Q: The site on this target, a mycothiol-dependent maleylpyruvate isomerase metal-binding domain-containing protein, mixes greasy side chains, charged groups and bare loop backbone. How does a 66-residue minibinder satisfy all three?

The target: MDDLLVDINLDRAEICWETALRRVSGANLHSPSGCREWTNEQLINHLIGGGLRYEKLLAQCSPAEVEATRGQNHLGDDRLEAFWSQERAFRRLVGECDLGAQVSHRIGRITGHQLVRMRILELALHAADLSAGTGDKWPIDDELAEYISTHLGELIADLGSAGGYAAPRPEPGAGASHAQRVLNVSGR

The starting binder: MSSAGQDFNDDERDKLIEAIADALEAGNYTGMDRDEERESLKRYPNYDLSMALFFLGLSAKEILAR

Here is the predicted structure of the unmutated complex.
């Protein structure tokens, strides 16, 4: 059950990110994103690099191999192909690996199941950050927003505690959309 | 408009980096030279420092309140 929901929502998150990515052009590539420390170009590079690191963690690569991805430029002449080339490799490992095993990380605290859920959040939330950078609406579908708000709340809280998000905004009223709930709890 | 992620200043980054290095050293996980690890962490964006804290199970708010 949870594996099916995770797989479907990983697909939705990838589509959400791709939709935001397709809106990037030479006119806004070097403009600020919704992430204060990054231009749109830097945010895209971060998202691809993160996927590459998650791929290497699932593959049980050494910490040195994972760290070697940092500081690299992952974009080529075709940003969309750069993303999908990396994301397809990640998805292949998701399908092949024992996701119950702890991944090759410095401390070994995270399983493959947790990494996939983190990838869903990275794709969906950075799609919001990239959309802010292009002046467009967050292209999240309602089902993905519901999945995140109802199933990933503890993960969002943990990432926020680690400083990954700005301070959460108050929870909205009971009639608020799931997308608004996700924005509020992730400090957006 | 809120920005994604925390804006850590230089003093805050130093505190976070020391906490990360402490946790890695205590875990004996990497065979780490502490000075090399500290220099590597100085090159991380703030978001990546937060991810390192997350993987270690550490709270930025708690560390910065010390």
């Amino acid at each position: 059950m949870d594996d099916l929901l995770v797989d479907i929502n990983l697909d939705r998150a990838e589509i959400c990110w791709e939709t935001a990515l397709r809106r990037v052009s030479g006119a806004n590539l070097h403009s600020p994103s919704g992430c204060r420390e990054w231009t749109n170009e830097q945010l895209i590079n971060h998202l691809i690099g993160g996927g590459l690191r998650y791929e290497k963690l699932l593959a049980q690569c050494s910490p040195a191999e994972v760290e070697a991805t940092r500081g690299q430029n992952h974009l080529g002449d075709d940003r969309l192909e750069a993303f999908w080339s990396q994301e397809r490799a990640f998805r292949r490992l998701v399908g092949e690996c024992d996701l119950g095993a702890q991944v090759s990380h410095r401390i070994g605290r995270i399983t493959g199941h947790q990494l996939v859920r983190m990838r869903i959040l990275e794709l969906a939330l950075h799609a919001a950050d990239l959309s802010a950078g292009t002046g467009d609406k967050w292209p999240i579908d309602d089902e993905l927003a519901e999945y995140i708000s109802t199933h990933l709340g503890e993960l969002i809280a943990d990432l926020g505690s680690a400083g990954g998000y700005a301070a959460p905004r108050p929870e909205p009223g009971a009639g608020a959309s799931h997308a608004q709930r996700v924005l509020n709890v992730s400090g957006r | 408009m809120s920005s994604a992620g925390q804006d850590f200043n230089d003093d805050e980054r130093d505190k976070l980096i020391e906490a990360i290095a402490d946790a890695l050293e205590a875990g004996n996980y990497t065979g780490m030279d502490r000075d090399e690890e500290r220099e590597s962490l100085k090159r991380y964006p703030n978001y990546d420092l937060s991810m390192a804290l997350f993987f270690l199970g550490l709270s930025a708010k708690e560390i910065l309140a010390r």

A: Mainly with its third helix and nearby loops. Every structure and outcome here is a computed prediction, not a laboratory measurement. Each step mutates the template, the best design so far, and is judged against it.

Q: Up, down or flat: predicted binding after S3A, in the binder's opening loop?

A: Flat. Serine only grazes the target around G34 and R36, and alanine is just as peripheral, so the hydroxyl seems dispensable.

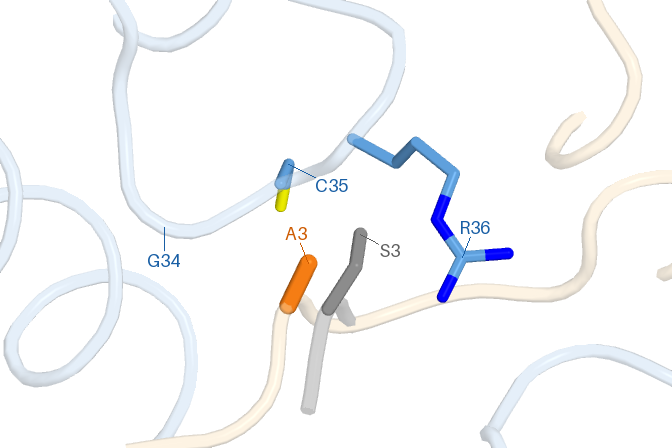
S3A near target G34, C35 and R36, with the old side chain gray, the new one orange and target residues blue. Throughout, dashed lines are the polar contacts of just the one model drawn; some don't hold up in repeat predictions, and the text doesn't count them.

Q: Is L53M, in helix 3, expected to bind less or more avidly?

A: Less avidly. Both side chains rest against target A162, so the contacts don't explain the drop.

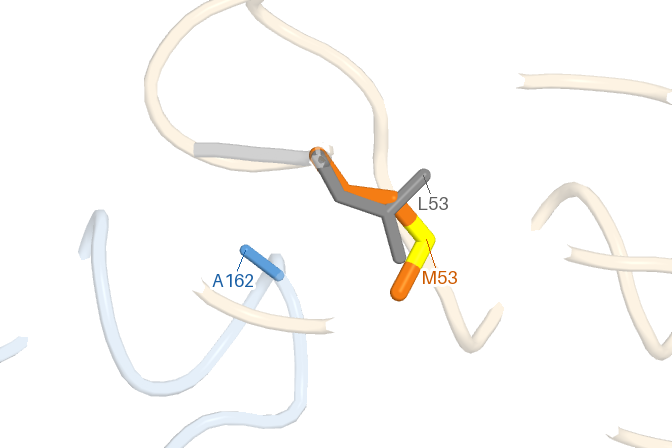
L53M beside target A162.

Q: Is the loop pair A4K/Y44H bad news for modelled binding?

A: Yes, it suffers. K4 still touches target C35 but loses the backbone hydrogen bond to G34. The shorter H44 bonds to target E67 and R70 but no longer R106, and binder Y47 stops packing against target E122 and H126. Either mutation could be responsible.

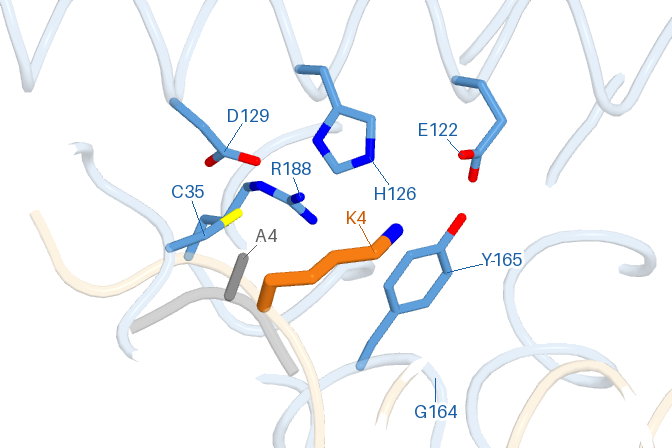
A4K with target residues including C35, Y165 and R188.

Q: Which way does predicted binding go after S50Q, in helix 3?

A: Sharply down. Serine hydrogen-bonds to the backbone of target A162 and G163. Glutamine keeps only the G163 bond and spreads onto G164, which binder Y47 stops touching. The space probably suits a short side chain.

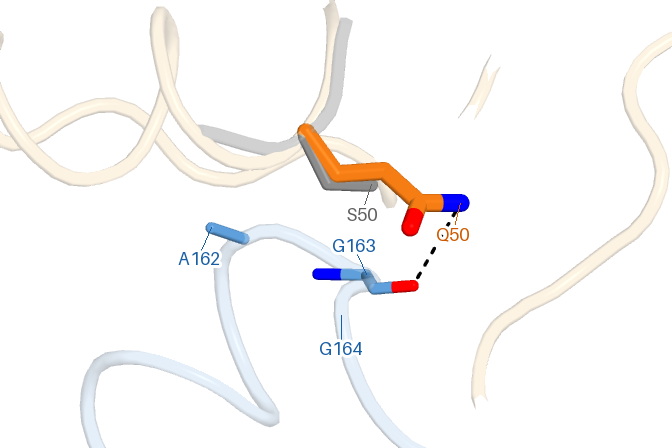
S50Q against target A162, G163 and G164.

Q: Back in the opening loop, is S3D/A4Q expected to bind less or more avidly?

A: About equally. D3 only brushes the target, Q4 makes no steady contact, and backbone bonds from binder positions 4 and 6 disappear. This loop's hold appears to matter little.

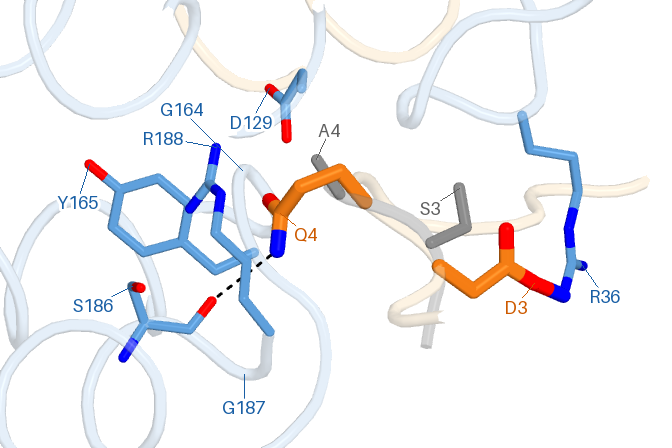
S3D/A4Q with target residues including R36, Y165 and R188.

Q: Does the loop mutation Y29W hurt modelled binding?

A: No, it's neutral. Either aromatic ring lies against target R106, and the larger one finds no new partner.

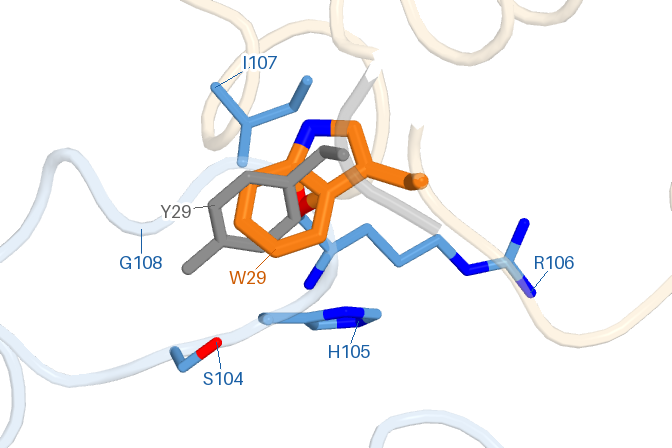
Y29W by the target loop from S104 to G108.

Q: Up, down or flat in the prediction for N46H/G57W, at either end of helix 3?

A: Down. The histidine keeps the backbone bond to target E37. The tryptophan adds packing on target S161 and A162, but binder A60 loses its backbone bond to S161. The bulk may intrude there, though neither mutation is tested alone.

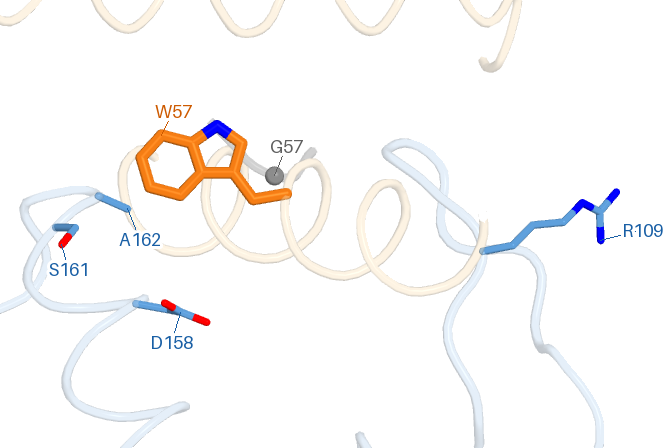
G57W among target R109, D158, S161 and A162.

Q: Is I20H/L56D, in helices 1 and 3, expected to bind less or more avidly?

A: More avidly, and it becomes the template. H20 just reaches target R106, whereas isoleucine has no steady contact. Leucine 56 packs on target I107; aspartate also touches R106 and hydrogen-bonds to the backbone of I107 and G108. Meanwhile, binder positions 46 and 47 lose their backbone bonds to target E37. This step alone can't divide the credit.

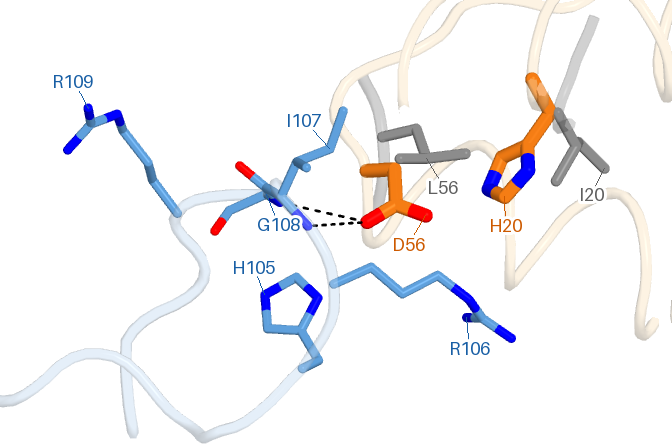
I20H/L56D by the target loop from H105 to R109.

Q: Is F55S, in helix 3, bad news for modelled binding?

A: Yes, very bad. Phenylalanine fills a hydrophobic pocket of target Y54, L57, I110, L115 and M118. Small, polar serine only skims the rim, presumably leaving the pocket empty.

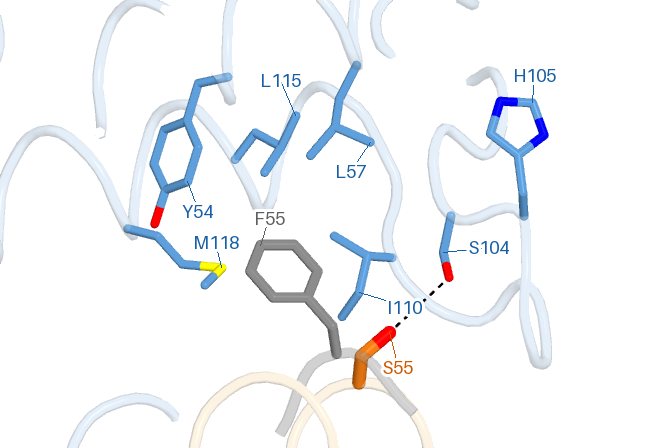
F55S with target residues including Y54, L57, I110, L115 and M118.

Q: Where does predicted binding go after E37Y/L53F, in helices 2 and 3?

A: Down. Binder E37 forms a salt bridge with target R106, which tyrosine trades for a neutral hydrogen bond and packing. F53, like the leucine in this template, hardly touches target A162. The lost charge pair is a plausible cause, but is not isolated.

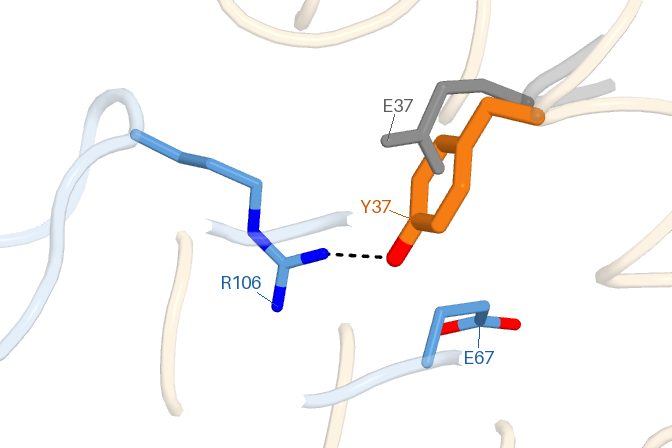
E37Y near target E67 and R106.

Q: Is G5L/F55L expected to bind less or more avidly?

A: About equally. L55 packs on target H105 and M118, covering less of the pocket than phenylalanine but staying hydrophobic. In the opening loop, L5 gains packing on target C35, E37 and W38. Leucine may suffice at 55, or L5 may mask a loss.

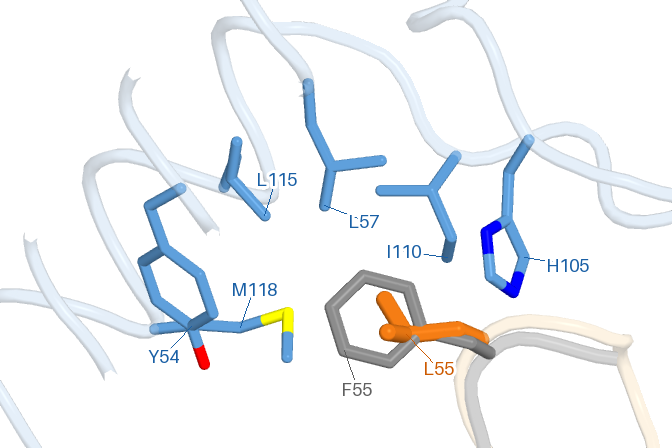
F55L with target residues including H105, I110, L115 and M118.

Q: Does D56N cost any modelled binding?

A: Yes, it falls. Asparagine keeps the packing and backbone bond at target I107 but loses R106 and G108. The two side chains have similar shapes, so aspartate's charge near the arginine probably helps a polar residue sit here.

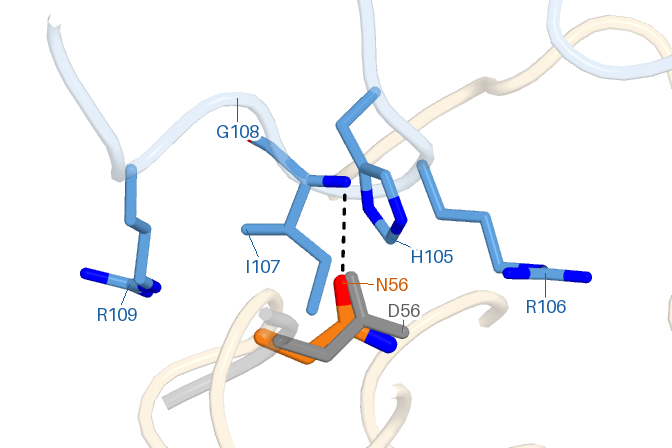
D56N beside target R106, I107 and G108.

Q: Up, down or flat in the prediction for the loop pair S2D/G31H?

A: Down. Binder position 2 stays marginal, near target R188, while H31 gains packing on target P63. The contacts offer no clear reason.

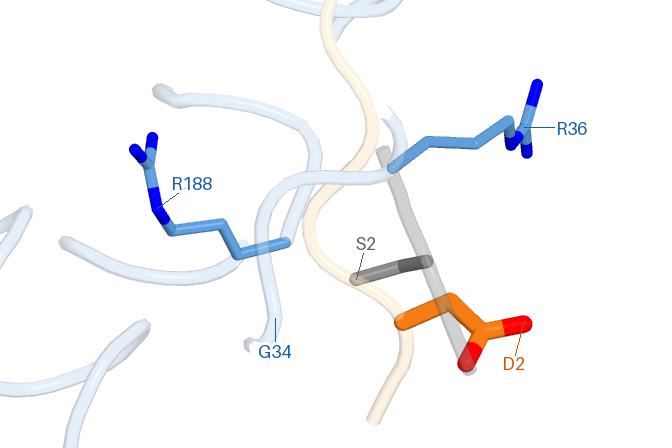
S2D near target G34, R36 and R188.

Q: Is S50R expected to bind less or more avidly?

A: Far less avidly, despite a new salt bridge with target E37 and a retained bond to G163. Like glutamine, arginine extends onto target G164, and binder Y47 loses that contact, again suggesting crowding. Binder D7 also ends up near the like-charged target E37.

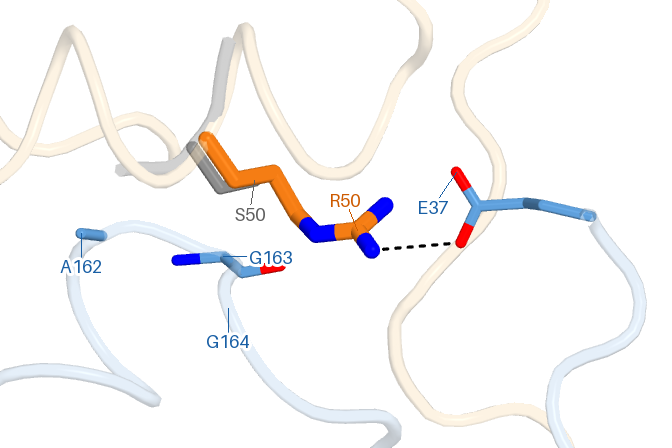
S50R with target E37, A162, G163 and G164.

Q: Is D56L bad news for modelled binding?

A: No, it rises, and this is the new template, with H20 retained. Leucine gives up aspartate's hydrogen bonds and packs on target I107. Binder P45 regains target W38, and binder N46 and Y47 recover their backbone bonds to target E37. A greasy partner seems to suit I107 best, so the earlier gain apparently comes from I20H, in spite of L56D.

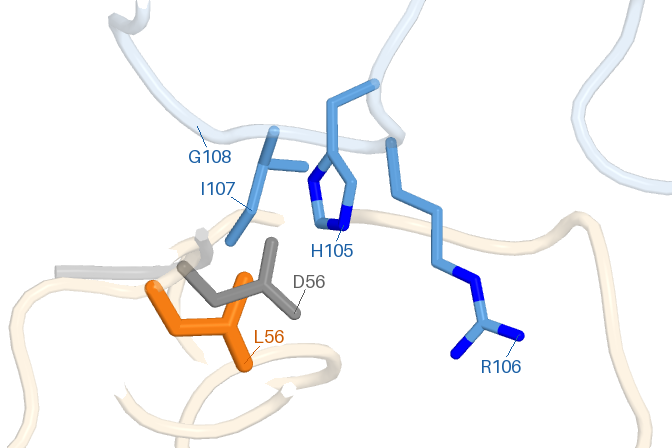
D56L beside target H105, R106, I107 and G108.

Q: Which way does predicted binding go after M51Y/S59T, in helix 3 and the following loop?

A: It stays flat. Y51 keeps methionine's contact with target L159, adds M118 and hydrogen-bonds to E122. T59 touches target S161 without serine's hydrogen bond, and binder S50 loses its bond to target A162. Gains and losses may cancel.

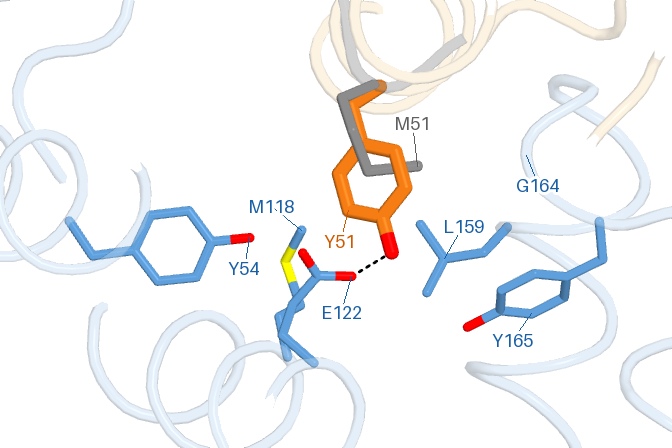
M51Y with target residues including M118, E122 and L159.

Q: Is F8L/D48G, in the opening loop and helix 3, expected to bind less or more avidly?

A: Far less avidly, and the binder no longer has a reliable predicted placement. Binder F8 only grazes target G163, whereas D48 forms salt bridges with target R53 and R70. Glycine removes that charge and may loosen the helix, making D48G the likelier cause, though F8L could contribute.

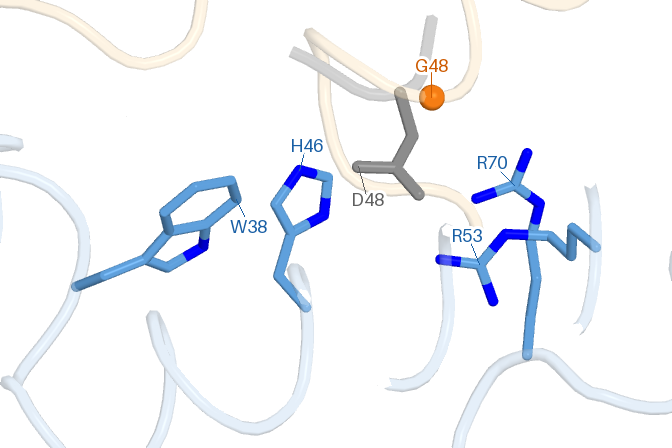
D48G with target W38, H46, R53 and R70.

Q: Which design is best overall?

A: The template left by D56L: MSSAGQDFNDDERDKLIEAHADALEAGNYTGMDRDEERESLKRYPNYDLSMALFFLGLSAKEILAR

It differs from the start only by I20H, yet is predicted to bind far better, with a confidently modelled interface. H20 makes no firm target contact, so the contacts don't explain the gain, which may be indirect.

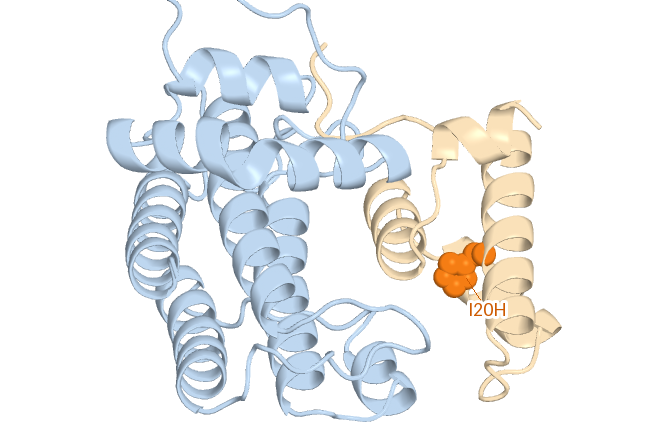
The final complex, with the target pale blue, the binder pale orange and the side chain that differs from the start as orange spheres.

Q: So what does this target want from a binder?

A: The predictions favor a hydrophobic face on helix 3, with a large nonpolar residue at 55 in the pocket around target L115 and M118. Binder F54 packs alongside, and Y47 bonds to target E122, though neither is varied. They favor a small serine at 50 against the target backbone, leucine at 53 and 56, and histidine over isoleucine at 20. Acids at binder 48, facing target R53 and R70, and at binder 37, facing target R106, look worth keeping, although that evidence comes from paired mutations.

Binder positions 3 and 29 tolerate the changes tried. The predictions argue against long side chains at 50, a small polar one at 55, asparagine at 56, and assuming that extra contacts mean a better design.